Student: The target is a BrnT family toxin from Pseudomonadota.

Target sequence: MLIDFDPAKDRVNQAKHGISLAAAESFEWDCAVIDPDTRFEYAEERFQGLGLIGNRVHMVVFTVRGDSIRIISLRKANKREEKRYADQT

Starting nanobody: QVQLQESGGGLVQPGGSLRLSCAASGFTVSTYTMSWVRQAPGEGREWVSFIFGRRGITYYADSVKGRFTIARDNVKNTLYLLMDSLKSDDTAVYYCAKIEFGLTGDASDYWGQGTQVTVSS

In silico complex, binder last:
């Protein structure tokens, strides 16, 4: 399954979080905890994933496109999210 | 060796129902992201549903939402697609897929051989 991202969103993510969306290639998808992102009413369904990049838990937000997974944001997980990942893995 | 084998397709009238099955070997369906993909003649692939990872959160394309249900059976190591309220637009070859995520090429996904679903009056 192809992962892609909008270059403009990547620039915003780097400015905001110091991380390129391209780092999602190294995200451990098979072990990730994936849930719906219901924080807002989005035009299309979004999902949250907690998973590892290297030895650090990250939060990825993504949507499903017709032929790809579109990465919307990527950041390091906070302490509560790290605990949630640990409790569910 | 990862292997996927779809079954359960056939000819059905509009409004009918079918259950597709995908028998898997070489991995455990309950721990990986799995998908149903369909392709109609002369059209591109459509990813109709996903079931994500061990927690099994589901996604449905708008074209099938409310009519199709993805499910898995850990004992039989089998993925299902329960299709209700079938329409002629649902006519396609349906494929089961084990999803491998990556920035370069979806060729790492594992696919079955497909099963034909035909909806006609």
């Amino acid at each position: 399954m192809l992962i892609d991202f909008d270059p403009a969103k990547d620039r915003v993510n780097q400015a905001k979080h110091g991380i390129s969306l391209a780092a999602a290639e190294s995200f451990e998808w098979d072990c990730a905890v994936i849930d719906p992102d219901t924080r807002f009413e989005y035009a299309e369904e979004r999902f949250q994933g907690l998973g590892l990049i290297g030895n650090r838990v990250h939060m990825v937000v993504f949507t499903v496109r017709g032929d790809s997974i579109r990465i919307i944001s990527l950041r390091k997980a906070n302490k509560r999210e790290e605990k949630r990942y640990a409790d569910q893995t | 060796q990862v292997q996927l084998q779809e079954s359960g397709g056939g000819l059905v009238q509009p409004g009918g129902s079918l259950r597709l099955s995908c028998a898997a070997s070489g991995f455990t369906v309950s721990t990986y992201t799995m998908s149903w993909v369909r392709q109609a003649p002369g059209e591109g692939r459509e990813w109709v549903s996903f079931i994500f990872g061990r927690r099994g959160i589901t996604y449905y394309a708008d074209s099938v939402k409310g009519r199709f249900t993805i499910a898995r059976d850990n004992v039989k190591n089998t993925l299902y697609l329960l299709m209700d309220s079938l329409k002629s637009d649902d006519t396609a070859v349906y494929y089961c897929a084990k999803i491998e995520f990556g920035l370069t090429g979806d060729a790492s996904d594992y696919w079955g051989q497909g099963t034909q679903v035909t909806v006609s009056s």

Tutor: Every structure and change in binding described here is predicted rather than measured.

Student: Numbering each chain sequentially, does swapping in Y59S and I99Y on the binder favour binding or disfavour it?

Tutor: Strongly disfavours it, by prediction. In the starting design, our reference, Y59 in CDR2 lies against the target's E45, F47 and V64, while I99 in CDR3 touches target M1. The variant has no reliable bound model, and this step cannot separate the two swaps.

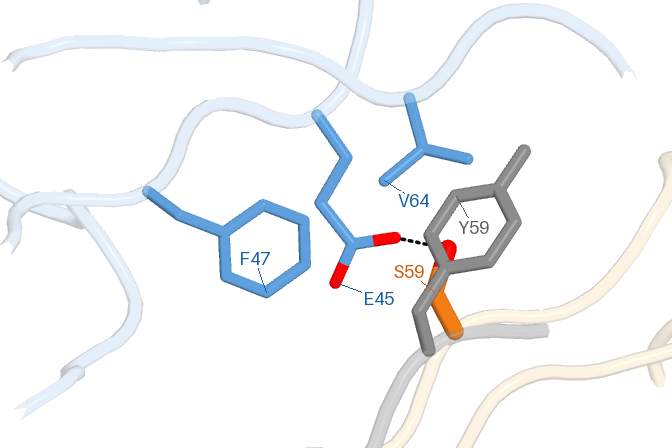
Y59S beside target E45, F47 and V64, with the old side chain gray, the new one orange and target residues blue. These views use one predicted model apiece and draw its polar contacts as dashes; a bond that most other predictions lack is treated as absent in the text.

Student: If we introduced I99Y alone, should we expect the binder to improve?

Tutor: No, expect a steep decline, even with Y59 intact. No convincing complex emerges, so it is only an inference that the aromatic ring is too bulky for the space isoleucine occupies beside target M1.

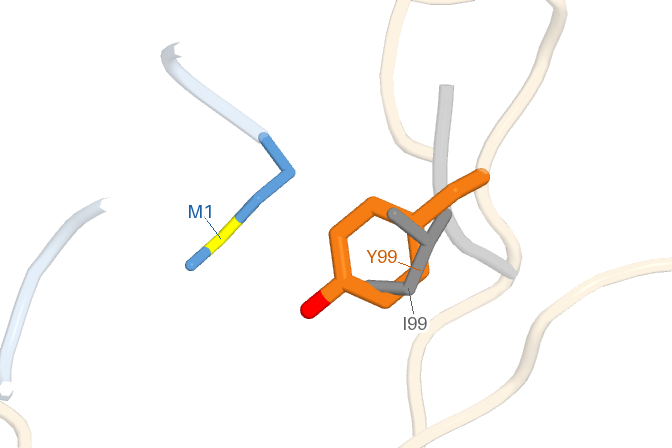
I99Y laid onto the reference pose, with target M1.

Student: Assuming the I99E variant were built, would it beat the reference?

Tutor: Probably not; it is predicted to fall far short. Its placement is uncertain too. Glutamate would put a charge where isoleucine meets the oily side chain of target M1, and burying a charge is usually costly.

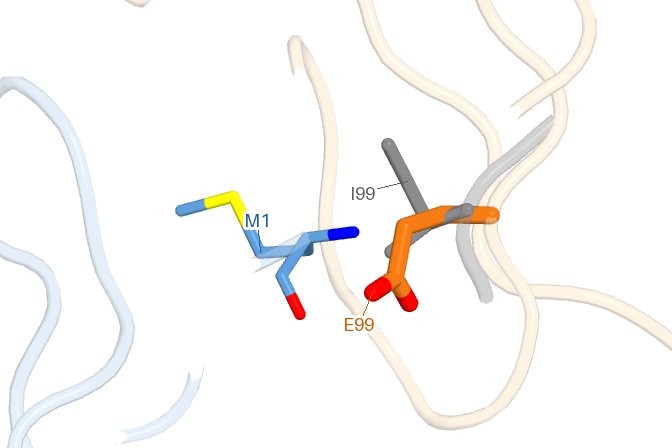
I99E laid onto the reference pose, with target M1.

Student: Does Y32A with I57T favour binding or disfavour it?

Tutor: Favours it in the predictions, and this becomes the reference. In CDR1, alanine gives up most of tyrosine's contact with target D30, which now forms a salt bridge with binder K98. In CDR2, threonine keeps isoleucine's contacts with target P36 and F47, adds I34 and D35, and hydrogen-bonds to the I34 backbone. A similarly branched side chain with a hydroxyl plausibly suits this strand, though either swap could be responsible.

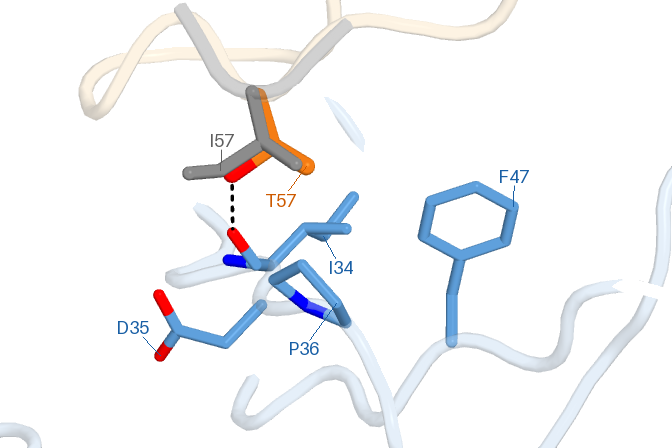
I57T with target I34, D35, P36 and F47.

Student: If we introduced R55E and T57R, should we expect an improvement?

Tutor: No, expect a decline. R55 in CDR2 has a salt bridge to target D35 and a hydrogen bond to Q88. Glutamate loses both and brings its negative charge close to D35. The new R57 makes its own bridge to D35, but that apparently fails to compensate.

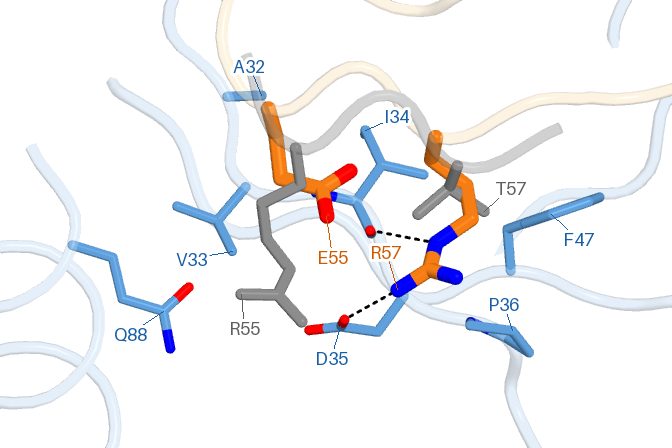
R55E and T57R with target V33, I34, D35, F47 and Q88.

Student: Assuming F101D were built, would it outbind the reference?

Tutor: Probably not; the prediction is far worse. F101 in CDR3 nestles among the target's M1, I3, W29 and I69. The variant cannot be placed with confidence, and a short, charged aspartate seems a poor match for that hydrophobic pocket.

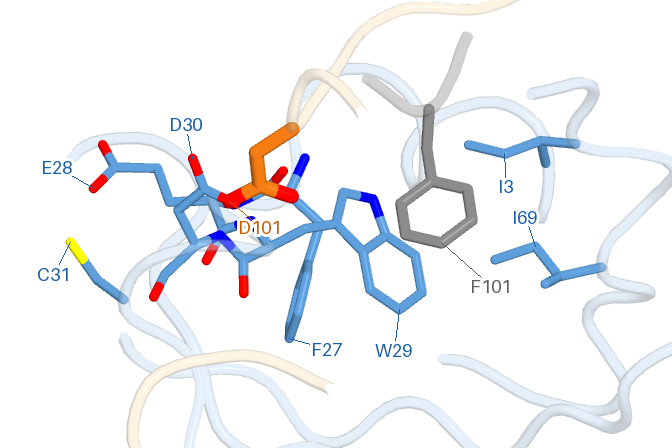
F101D laid onto the reference pose, with target I3, W29, D30 and I69.

Student: Does I99W favour binding or disfavour it?

Tutor: It is predicted to disfavour it heavily, with no dependable pose. I99 only grazes target M1 and D30 in this reference, yet tyrosine, glutamate and tryptophan all fare badly. Perhaps a compact hydrophobic residue here supports the shape of CDR3.

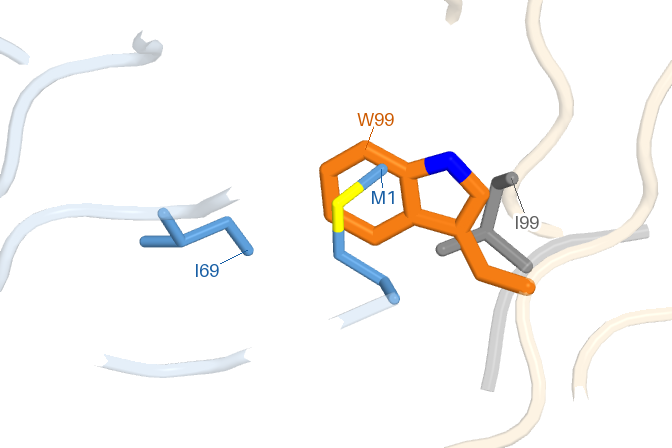
I99W with target M1 and I69.

Student: With Y59L and L103V, should we expect the binder to improve?

Tutor: No, expect a large decline. Leucine at 59 still reaches target F47 but loses V64. In CDR3, valine at 103 stays against target E25 but loses I3 and the backbone hydrogen bond to E25. Binder W47 also shifts off target M1 and D67. The shorter side chains probably cover the hydrophobic surface less well, though their shares of the loss are unknown.

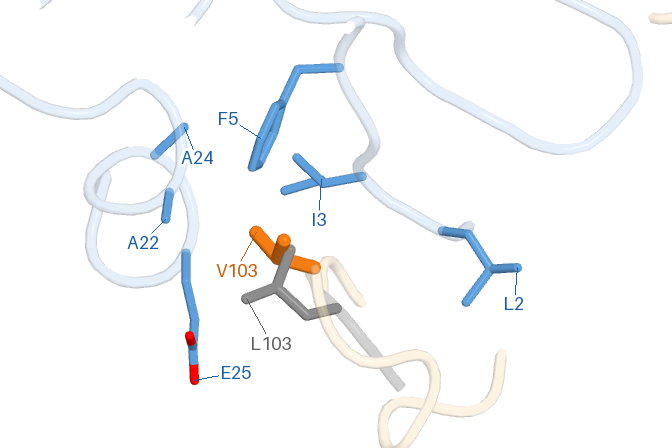
L103V with target I3, F5, A22 and E25.

Student: Would a variant carrying T58Y and K98H beat the reference?

Tutor: Probably not; it is predicted to trail badly, and its bound arrangement is unclear. Binder T58 only brushes target F47, while K98 pairs with target D30. Mostly neutral histidine would probably give up that salt bridge, and tyrosine may crowd CDR2, but neither effect is isolated.

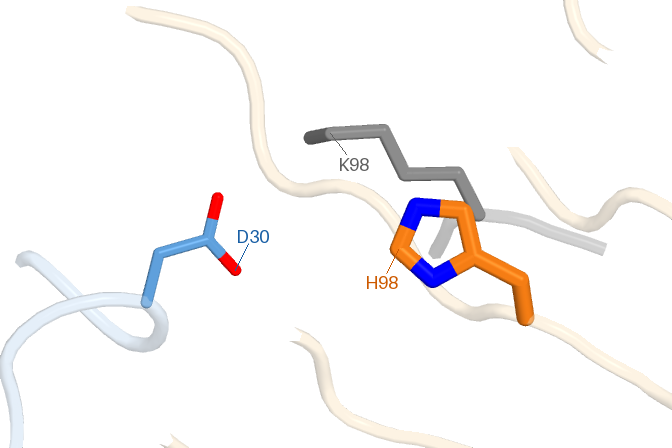
K98H with target D30.

Student: Does L103N favour binding or disfavour it?

Tutor: Neither, it seems from the predictions, so the reference stands. Asparagine loses leucine's contact with target I3 but hydrogen-bonds to E25, and binder G105 gains a backbone bond with target M1. The polar gains may offset the lost packing.

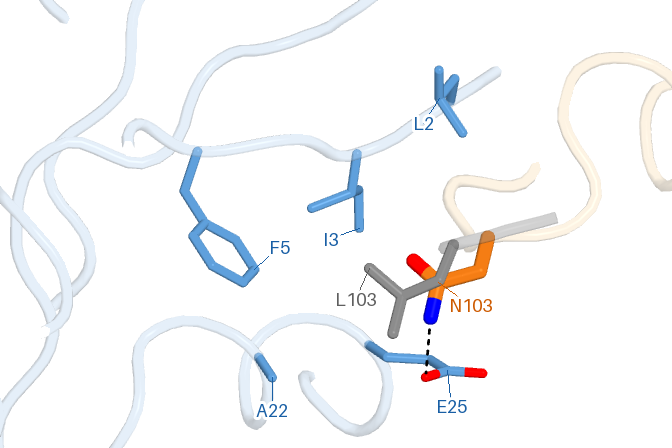
L103N with target I3, A22 and E25.

Student: If we introduced R55N and L103F, should we expect better binding?

Tutor: No, expect no meaningful change, and neither swap is kept. Phenylalanine spreads beyond target I3 and E25 onto D4, F5 and A22. Asparagine trades arginine's links to target D35 and Q88 for a hydrogen bond to the I34 backbone. The swaps may cancel out, or each may matter little.

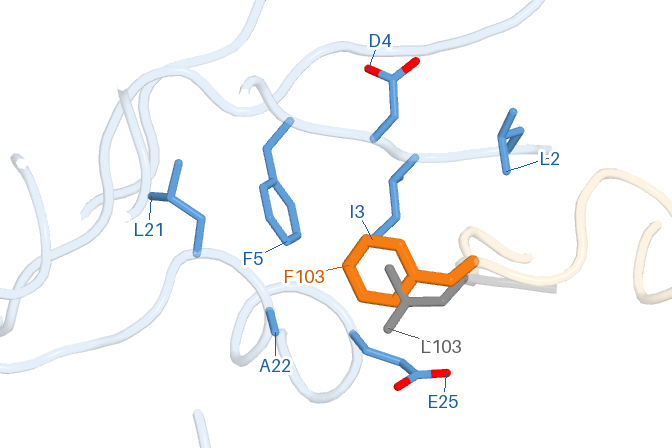
L103F with target I3, D4, F5, A22 and E25.

Student: Assuming R55H were built, would it beat the reference?

Tutor: Most likely, yes, and the predicted gain makes it the new reference. Histidine loses the salt bridge to target D35, keeps the V33 contact and Q88 hydrogen bond, and bonds to the I34 backbone. Target D30 exchanges its bridge with binder K98 for hydrogen bonds to binder T33 and R54. Similar bonds appear in variants that do not improve, so histidine's advantage may lie in allowing them while still reaching Q88 and not repelling D35.

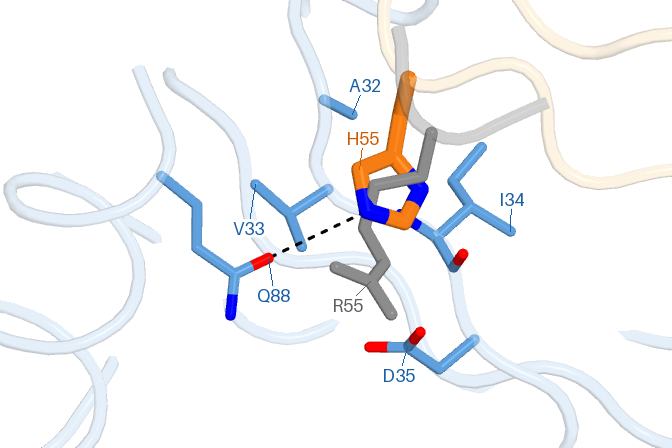
R55H with target V33, I34, D35 and Q88.

Student: Does E100K favour binding or disfavour it?

Tutor: Favours it, as modelled, and the swap joins the reference. This CDR3 position keeps its backbone hydrogen bond with target M1, but no longer holds a negative charge near target D30. Lysine forms no salt bridge, so the benefit probably comes from relieved repulsion and longer-range attraction to an acidic surface.

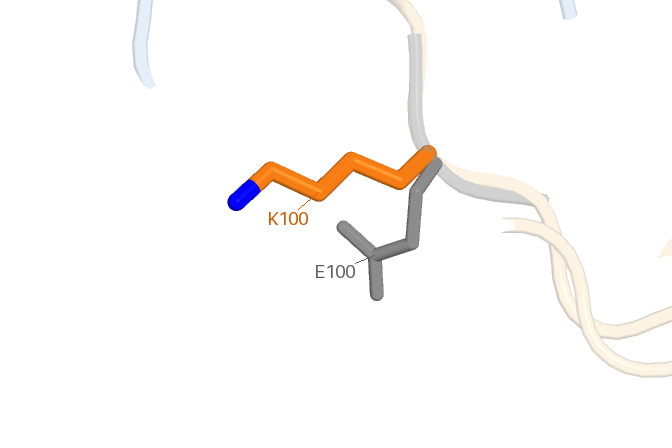
E100K, with no target residue close enough to draw.

Student: If we introduced K100F, should we expect an improvement?

Tutor: No, expect a sharp drop. The backbone bond to target M1 disappears, as do binder G102's backbone bonds to target M1 and I3 and binder L103's contact with I3. The ring seems to unsettle the pairing of CDR3 with the target's N-terminal segment.

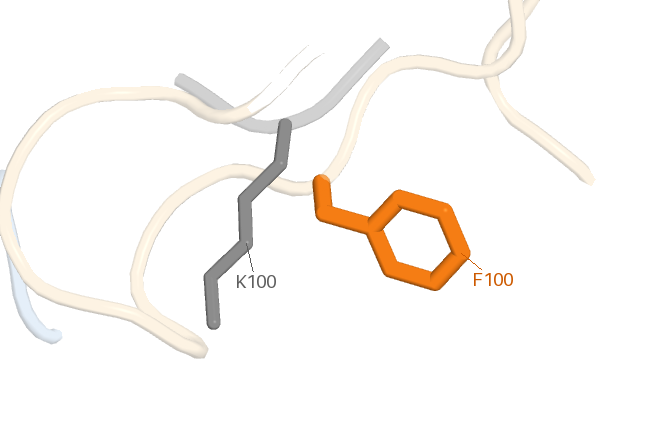
K100F, with no target residue close enough to draw.

Student: Would the K100M variant, if built, beat the reference?

Tutor: Probably not; predicted binding is much weaker. The backbone bond to target M1 survives, so the contacts don't explain it. Methionine is long and flexible like lysine but neutral, which suggests that the positive charge itself matters.

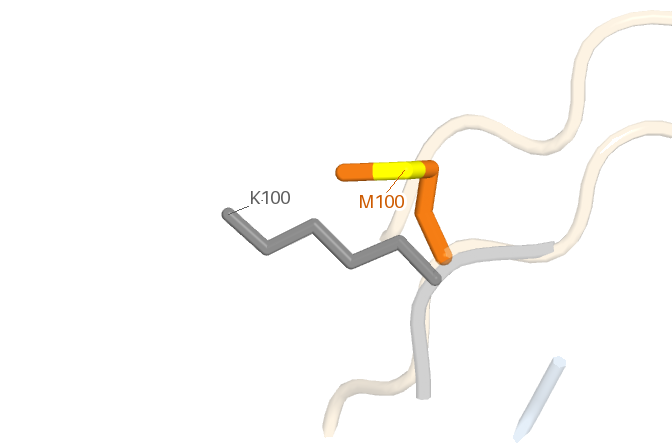
K100M, with no target residue close enough to draw.

Student: Does G102W favour binding or disfavour it?

Tutor: Disfavours it greatly, by prediction. The backbone bonds to target M1 and I3 persist, and binder L103 even gains target F5, so no lost contact accounts for this. The loop may need glycine's small size or backbone freedom.

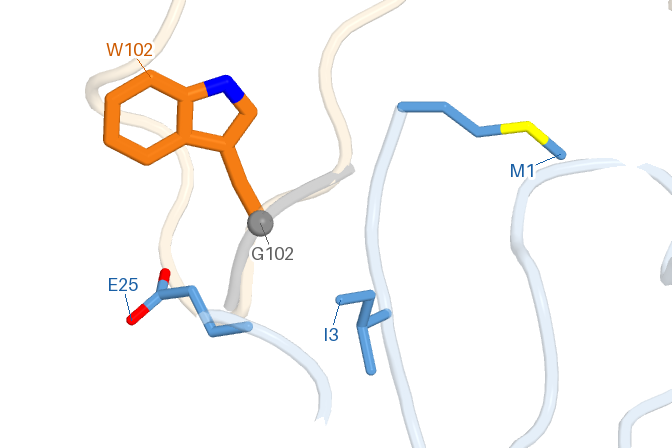
G102W with target M1, I3 and E25.

Student: Should we expect T57S with G105E to improve the binder?

Tutor: No, expect a major decline. Serine keeps the hydrogen bond to target I34 but, lacking threonine's methyl group, loses F47. In CDR3, G105 skims target M1 and L2, and glutamate skims only L2. Lost packing, added charge or a stiffer loop could each contribute.

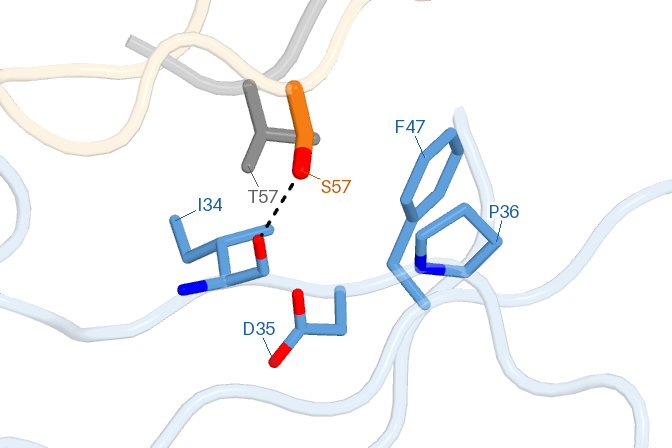
T57S with target I34, D35, P36 and F47.

Student: Assuming F101M were built, would it bind better than the reference?

Tutor: Probably not; it is expected to fall far short. Methionine touches the same target residues, M1, I3, W29 and I69, although binder H55 loses its bond to target I34. A flexible chain presumably fills the pocket less well than a flat, rigid ring.

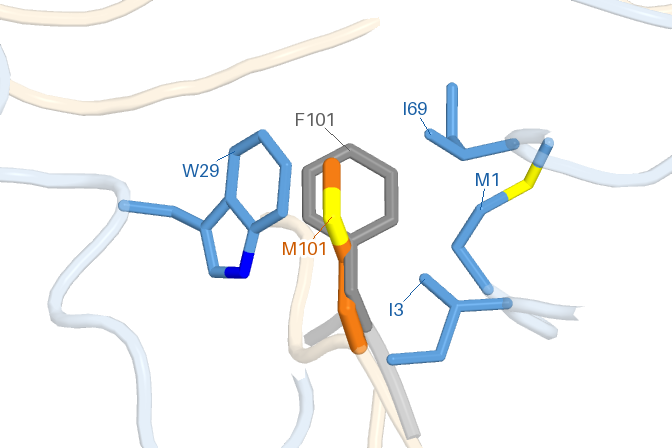
F101M with target M1, I3, W29 and I69.

Student: Which design comes out best overall?

Tutor: The one carrying Y32A, I57T, R55H and E100K. It has a confidently modelled interface and is predicted to bind far better than the start.

Its sequence: QVQLQESGGGLVQPGGSLRLSCAASGFTVSTATMSWVRQAPGEGREWVSFIFGRHGTTYYADSVKGRFTIARDNVKNTLYLLMDSLKSDDTAVYYCAKIKFGLTGDASDYWGQGTQVTVSS

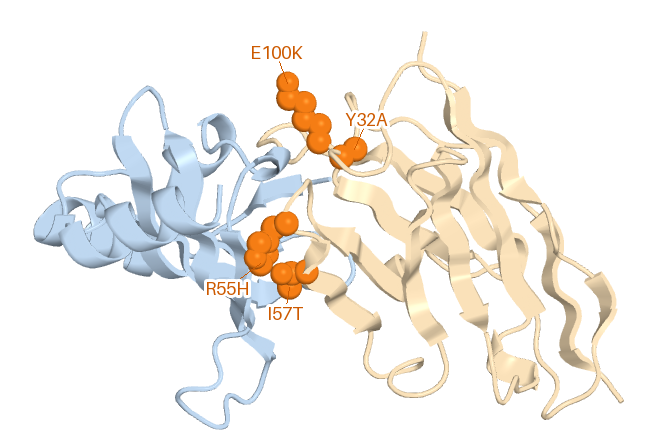
The whole final complex, with the target pale blue, the binder pale orange and side chains that differ from the start as orange spheres.

Student: So what does this target want from a binder?

Tutor: The predictions favour a CDR3 whose backbone, at 100 and 102, pairs with target M1 and I3, while F101 fills the pocket they form with W29 and I69. Around that ring, they prefer isoleucine at 99, positively charged lysine at 100 and glycine at 102. Position 103 is more forgiving, accepting asparagine as well as leucine.

In CDR2, they favour histidine at 55 and threonine at 57, both bonding to the target's I34 backbone, although threonine's gain appears only alongside alanine at 32. Binder W47, F50, F52 and Y59 lay aromatic rings over the target's M1, I34, F47, F62 and V64. Of those rings, only Y59 is varied, and never alone.

They argue against negative charge near target D30 and probably D35, bulk or an acid at 99, neutral hydrophobic residues at 100, losing the ring at 101 and a large side chain at 102.